# A nanobody against TrbA: reading the interface

The target is conjugal transfer protein TrbA from Anaerostipes hadrus, possibly a single domain of it: MENPKNIGEILRVLRIAYDLSITDLSEKIRISKSYITEVEKGKKNPSYKILEKYQEGLNIPKDAFDYMLKRNSKRSISYQKMLLNMLKDVVSL

The starting nanobody (VHH) is: QVQLQESGGGLEQPGGSLRLSCATSGVTGSNNFMGWYRQAPGKQRELVATFNRRLGAAYADFVEGRFTISRDNAKNTVYLQMNGLRPEDTAVYYCHAFPRLSPDSLAENYWGQGTQVTVSS

This is the structural model for those sequences.
């Protein structure tokens, strides 16, 4: 399954939802800071193995993680709406 | 250990007001989300309002401007001011906290015991 075109924005909002700096996230999921930065800016498209590191490192159930990506992949979705969705679907679990 | 204690529920008439309080203890003061969910009989628990330290307050659509969430950081207390109450607001209201995630810890959700809000017409 192809990543959403806005995958970088989704992962950035997810990091903000957990109140993590890029440094905090890098340590938590064991991906370099520069790589995370480029993914969030849309300069790199993360592999499914990289996405697994996000999912597992943040302790998110696989089904919830996949649903989060799908629900927030729509064009023109605001960051505030993404955050509200994540609170409902991921953080409250 | 984190503990959340709600108060301020009760019986009100339609159009009335209540203020819910949630006192927190056992957490350093850096909660990422603090807020309120509600659960009516036979329904799933649903988000009412939350305060995120970066983005401020967010509200479910059904709130329609009637409720206001606020936080007193000095008291580690979150409030929900409920105005324009309606019978459909009848539910148990739960305080919720999600502390800041750290590199060495797993995220945990903390829930209060709930406070009953009843709006009878």
């Amino acid at each position: 399954m192809e990543n959403p075109k806005n995958i970088g924005e989704i992962l950035r909002v997810l990091r903000i939802a957990y109140d993590l700096s890029i440094t905090d996230l890098s340590e938590k999921i064991r991906i370099s800071k520069s790589y995370i930065t480029e993914v969030e800016k849309g300069k790199k498209n993360p592999s499914y193995k990289i996405l697994e590191k996000y999912q597992e490192g943040l302790n998110i159930p696989k089904d919830a993680f996949d649903y989060m990506l799908k629900r927030n992949s729509k064009r023109s979705i605001s960051y505030q709406k993404m955050l509200l969705n994540m609170l409902k679907d991921v953080v409250s679990l | 250990q984190v503990q959340l204690q709600e108060s301020g529920g009760g019986l009100e008439q339609p159009g009335g007001s209540l203020r819910l309080s949630c006192a927190t203890s056992g957490v350093t003061g850096s909660n990422n989300f603090m807020g309120w969910y509600r659960q009516a009989p036979g329904k799933q628990r649903e988000l009412v309002a939350t305060f995120n330290r970066r983005l401020g307050a967010a509200y479910a659509d059904f709130v329609e401007g009637r409720f206001t969430i606020s936080r007193d950081n000095a008291k580690n207390t979150v409030y929900l001011q409920m105005n324009g109450l309606r019978p459909e607001d009848t539910a148990v209201y739960y305080c919720h906290a999600f502390p800041r995630l750290s590199p060495d810890s797993l995220a945990e959700n903390y829930w209060g015991q709930g406070t009953q809000v009843t709006v009878s017409s």

The site is mostly helical. The target offers a hydrophobic face built from A17, Y18, L83, L84, L87 and V91, bordered by a polar edge carrying D19, D24 and K28. The binder starts with F33, L47, T50 and F98 against that face, and CDR3 running along the edge. Numbering is sequential along each chain, with no antibody scheme applied. All structures and binding outcomes here come from computation, not measurement.

## The hydrophobic face and its rim

Incorporating F33A + N109K is predicted to reduce affinity relative to the starting design, our current lead. The binder's F33, in CDR1, rests on target A17, L83, L87 and V91, while its N109, in CDR3, hydrogen-bonds to the V91 backbone. Alanine probably leaves a hollow, and lysine may not reproduce the amide's bond. The variant has no reliable pose, so both ideas are inferences.

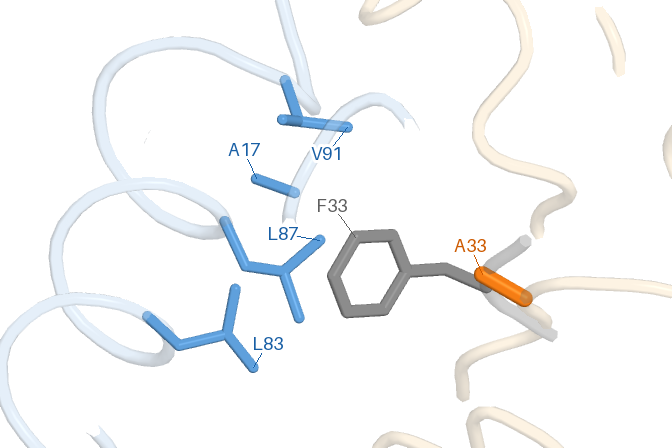
F33A laid onto the earlier pose, with the old side chain gray, the new one orange, and target A17, L83, L87 and V91 blue. The close-ups each come from a single predicted structure, whose polar contacts are dashed; the description keeps to bonds found in a majority of the models.

Swap in P103Q + N109T and the binder ends up weaker in the prediction, again without a settled pose. In the lead, CDR3's P103 touches target D24. Glutamine would loosen the loop, while threonine at 109 may be too short to reach the target's V91 backbone.

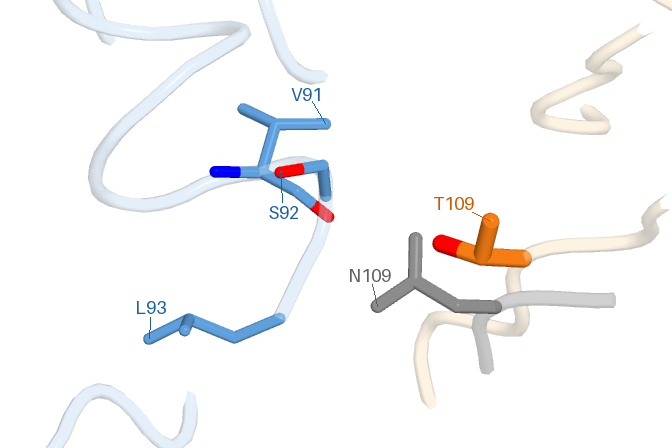
N109T beside target V91, S92 and L93.

The N52S + S102A variant is predicted to bind far less tightly than the current lead. The binder's N52, in CDR2, lies against target L83, and its S102 makes a backbone hydrogen bond with target K28. Both replacements trim small polar side chains, but with no dependable model of the complex, the size of the loss is unexplained.

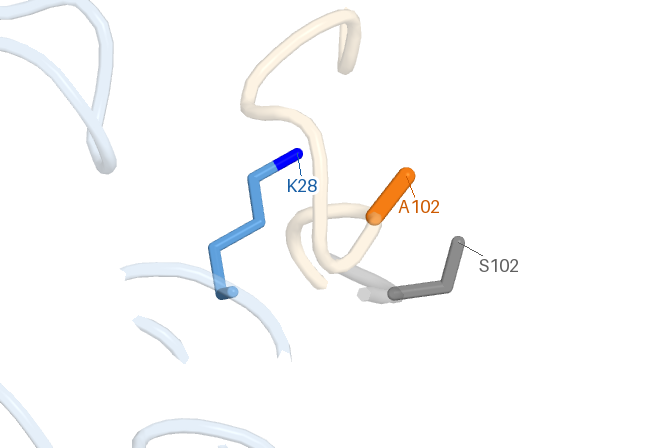
S102A laid onto the earlier pose, near target K28.

With Y59F + R100D, predicted affinity for the target worsens and the pose becomes uncertain. The binder's Y59, in CDR2, only grazes target L84, whereas R100, in CDR3, forms a salt bridge with target D19. Turning that attraction into a repulsion seems the likelier cause.

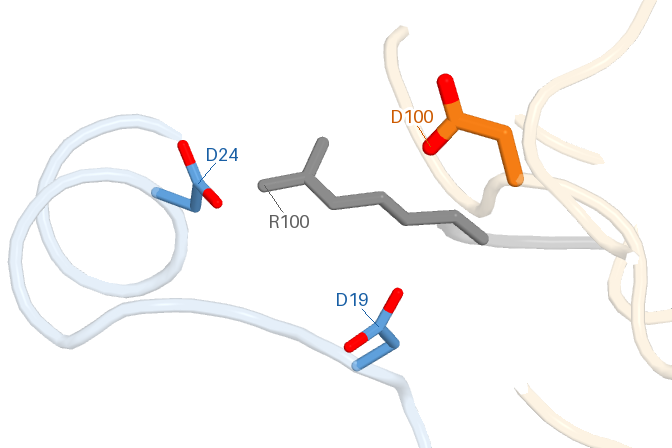
R100D near target D19 and D24.

Incorporating N32T + F33L + N109L is expected to lower affinity, and no clear pose emerges. In the lead, the binder's N32 and N109 hydrogen-bond to the target backbone at A17 and V91, respectively. Both amides go just as the side chain at 33 shrinks, so the effects cannot be separated. The starting design remains the lead.

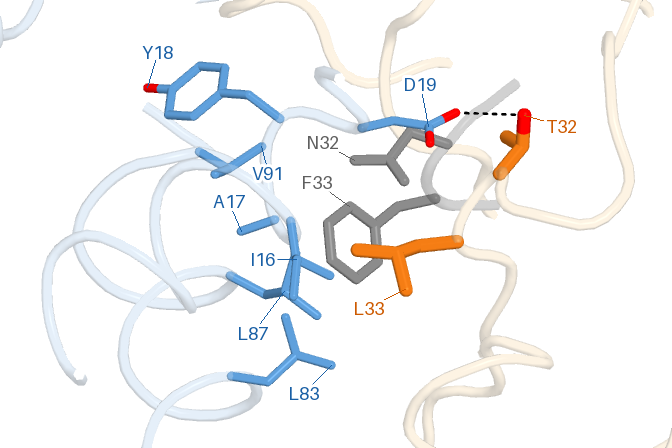
F33L and N32T among target A17, D19, L83, L87 and V91.

## CDR3 along Y18 and the polar edge

Swap in L101K + A107P and the binder is predicted to be far stronger. The binder's L101 lay against target Y18, L20 and K28, and the lysine keeps no lasting contact. Position 107 does the opposite, going from an unengaged alanine to a proline resting on target Y18. Proline suits an aromatic face and may also stiffen CDR3, though neither replacement is tested alone.

The surroundings shift too. The binder's F98 reaches target V90, its D104 gains a backbone hydrogen bond with target K28, and its L106 settles against the same lysine, while its R54 loses a salt bridge to target D19. This variant becomes the current lead.

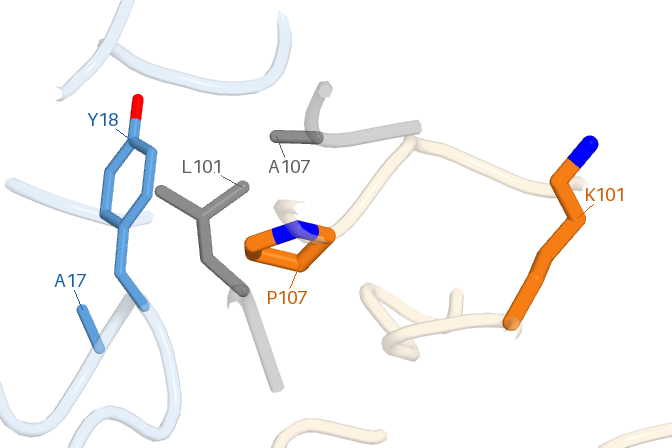
L101K and A107P near target A17 and Y18, with the old binder laid onto the new pose.

The L55G + R100W variant is predicted to bind far less tightly than this lead and has no trustworthy pose. The binder's L55, in CDR2, covers target V13, I16 and L83. Its R100 now hydrogen-bonds to the backbone of target D19 and pairs with target D24. Glycine strips away the hydrophobic cover and tryptophan removes the charge, so either could be costly.

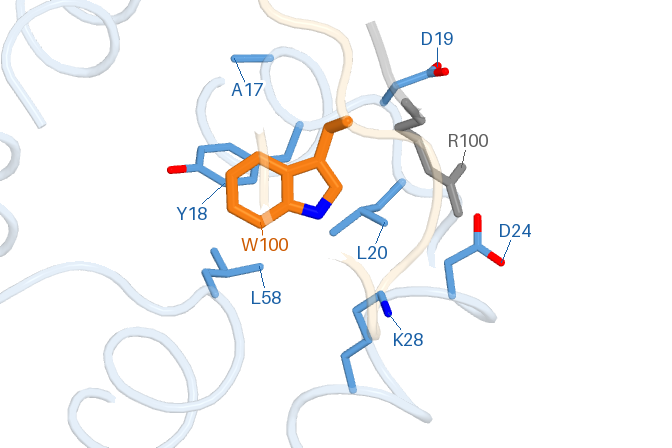
R100W laid onto the earlier pose, among target Y18, D19, L20, D24 and K28.

## CDR1 and CDR2 over L83, L84 and L87

With T50L + R53I, predicted affinity stays about the same. In the binder's CDR2, leucine at 50 meets target L87 just as threonine does, and neither residue at 53 holds a steady contact. Changes elsewhere may cancel: binder N32 gains a hydrogen bond to target D19, for instance, while binder D104 loses its bond with target K28. The lead is unchanged.

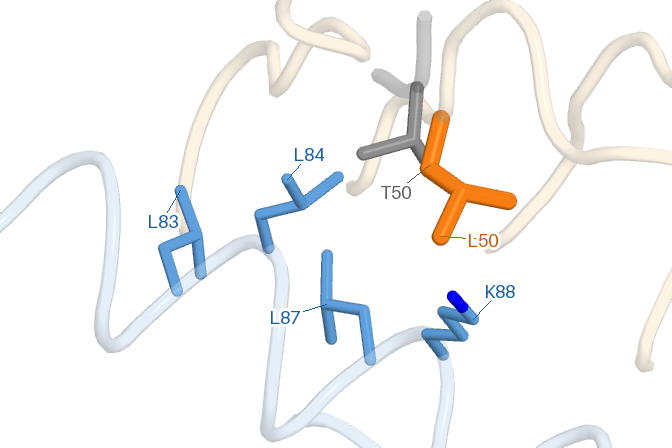
T50L facing target L83, L84, L87 and K88.

Incorporating F33L + P103R is predicted to boost affinity. The binder's L33 touches target A17, L83 and L87, just as phenylalanine does in the lead. Its P103, by now disengaged, becomes an arginine that forms a salt bridge with target D24. That bridge is the visible gain, although leucine may also fit better. Both replacements carry forward into the new lead.

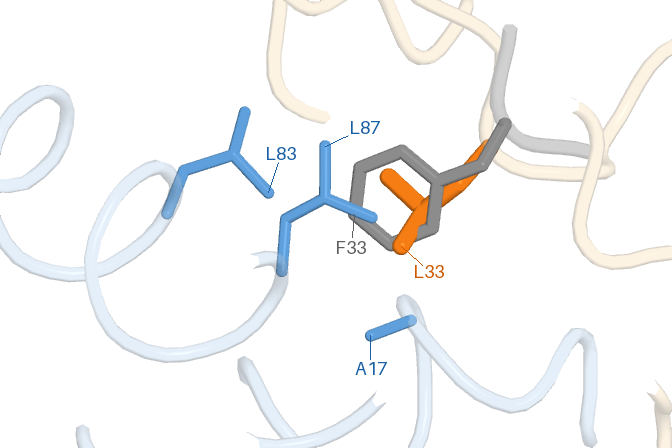
F33L against target A17, L83 and L87.

Swap in A57Q + Y59L + S105R and the binder ends up stronger in the prediction. Before and after, these positions only brush target Q80, L84 and K28, respectively, so their own contacts do not explain the gain. Elsewhere, the binder's framework D61 picks up a salt bridge with target K81, while its R100 leaves target L20. A small change in seating may be responsible. This variant takes over as the lead.

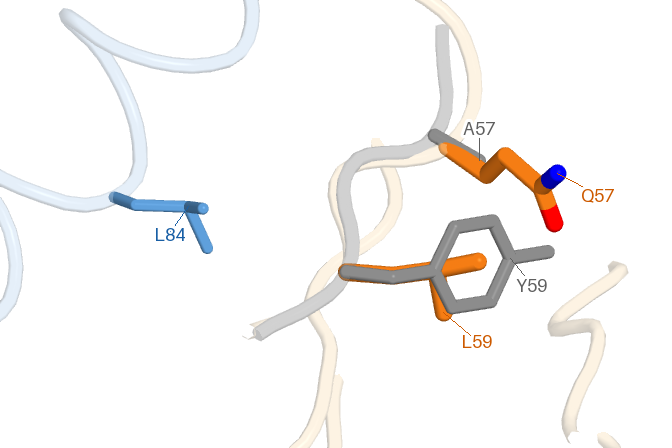
A57Q and Y59L, with target L84.

## Around D19, D24 and K28

The L33R + D104G variant is predicted to bind far less tightly than the current lead, with no convincing pose. Arginine at binder position 33 would push a charge among target A17, L83 and L87, which offer nothing to balance it. Glycine at 104 could in principle keep the backbone hydrogen bond with target K28, but may make CDR3 too mobile.

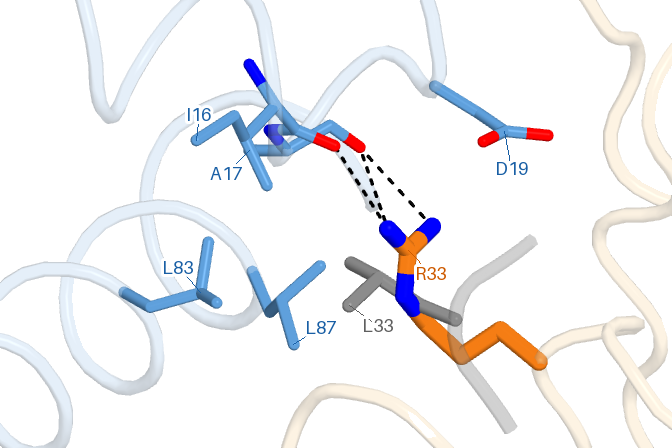
L33R among target I16, A17, D19, L83 and L87.

With N32R + N52M + R100K, predicted affinity falls sharply and the pose is unresolved. In the lead, the binder's N32 only skims target D19, and its N52 skims target I16 and L83, so larger side chains may crowd these spots. Lysine at 100 retains the charge but lacks the broad guanidinium group that can serve the target's D19 backbone and D24 together.

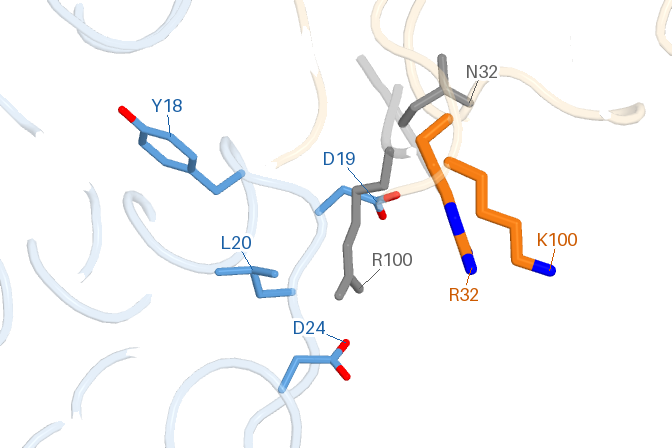
R100K and N32R near target Y18, D19, L20 and D24.

Incorporating R100K + L106S is also expected to reduce affinity greatly, and here there is a pose to inspect. The binder's K100 scarcely reaches target D19 and D24, losing both the hydrogen bond and the salt bridge. Serine at 106 gives up leucine's packing against target K28 and L58. Positive charge alone appears insufficient at 100, though the lost leucine may share the blame. The lead stands.

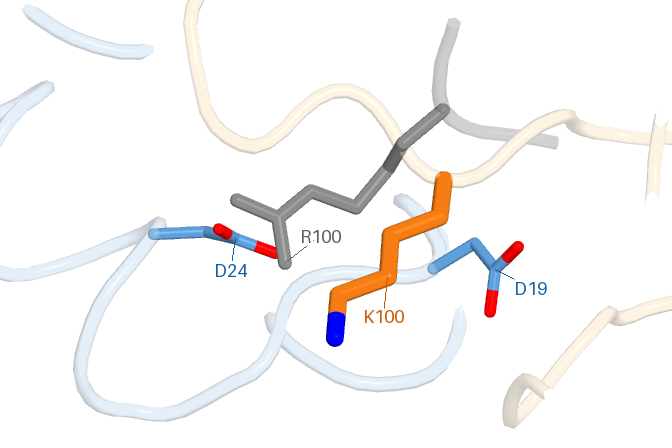
R100K beside target D19 and D24, with the old binder laid onto the new pose.

## The pocket between A17, Y18 and L87

Swap in L33F + L59Y, restoring the starting residues at both positions, and the binder is predicted to be weaker. Both keep the same target neighbors, so their direct contacts explain little. The binder's L55, however, moves its backbone hydrogen bond from target Q80 to Y79, and its T50 loses target L83. The bulkier rings may be nudging CDR2 out of place.

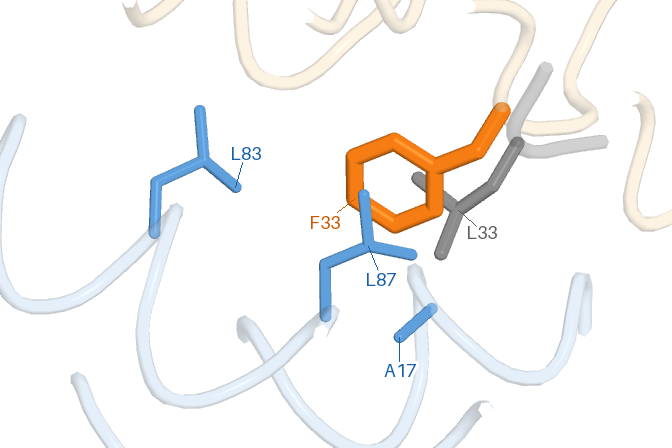
L33F against target A17, L83 and L87.

The L33W + L59A + P107L variant is predicted to bind far less tightly than the current lead. Tryptophan at binder position 33 extends to target Y18 and M86, while position 59 stays marginal. But leucine at 107 abandons target Y18, binder R100 loses its hydrogen bond and salt bridge, and binder L55 loses its bond with target Q80. The large ring, the missing proline or both may unseat the loops, and a regained bridge from binder R54 to target D19 does not compensate.

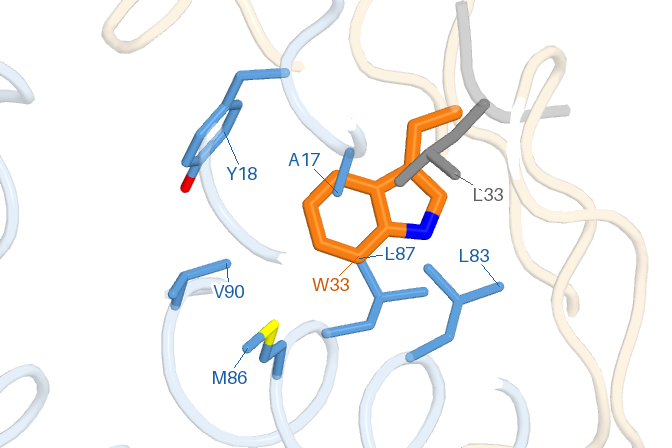
L33W among target A17, Y18, L83, M86, L87 and V90.

With Q57N + F98L, predicted affinity worsens. Binder position 57 remains at the fringe of target Q80. The binder's F98, in CDR3, spans target Y18 and V91, but leucine keeps only V91, and binder L33 slips off target A17 and L83. New hydrogen bonds from binder S30 and N32 to target D19 apparently cannot make up for the thinner hydrophobic core.

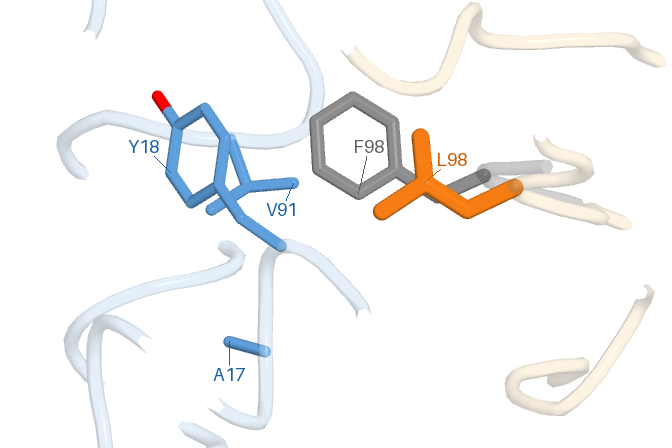
F98L near target A17, Y18 and V91.

Incorporating L33F + T50I is predicted to reduce affinity substantially. Isoleucine at binder position 50 adds target L84 to its contacts, but F33 loses target L83 and the binder's framework L47 loses target L87. Binder L55 again trades its hydrogen bond with target Q80 for one with Y79. That shift accompanies both L33F variants, suggesting that phenylalanine seats CDR2 differently. The lead is retained.

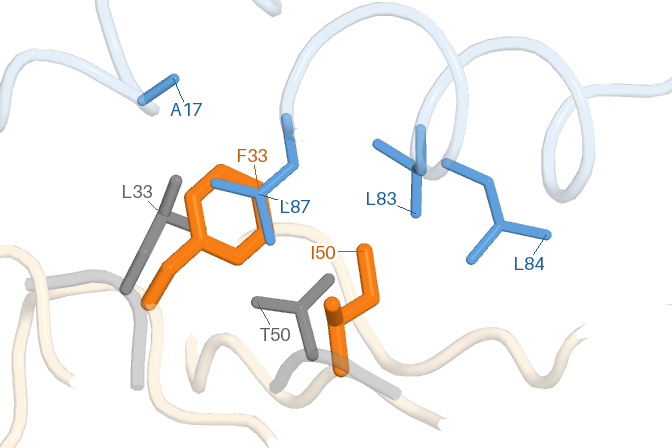
L33F and T50I against target A17, L83, L84 and L87.

## The assembled interface

The best design overall carries F33L + A57Q + Y59L + L101K + P103R + S105R + A107P. It is predicted to bind far better than the start, with a confidently modelled interface.

Its sequence is: QVQLQESGGGLEQPGGSLRLSCATSGVTGSNNLMGWYRQAPGKQRELVATFNRRLGQALADFVEGRFTISRDNAKNTVYLQMNGLRPEDTAVYYCHAFPRKSRDRLPENYWGQGTQVTVSS

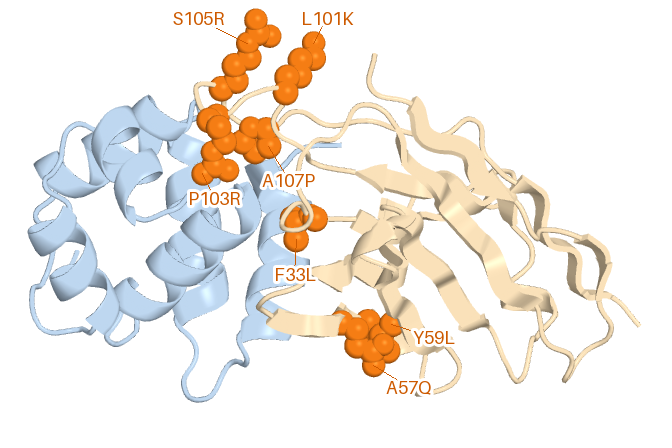
The final complex, with the target pale blue, the binder pale orange, and side chains that differ from the start as orange spheres.

## What TrbA wants from a binder

These preferences are inferred from replacements made in combination. On the target's hydrophobic face, the predictions favor a close fit over sheer bulk: leucine at binder position 33 against A17, L83 and L87, supported by binder L47, T50 and L55. Target Y18 is best served by the binder's aromatic F98 and the proline at 107.

Along the polar edge, they favor arginine at binder positions 100 and 103, both pairing with target D24, with R100 also holding the D19 backbone. Binder D104 and L106 engage target K28. At the margins, binder N109 hydrogen-bonds to the target's V91 backbone and binder D61 pairs with target K81. Binder R54 sits near target R15, a possible repulsion that remains untested.

The predictions argue against alanine, arginine or large rings at 33, against replacing R100 even with lysine, and against shrinking L55, F98 or L106. Added contacts do not help in these models when they come with the loss of such anchors.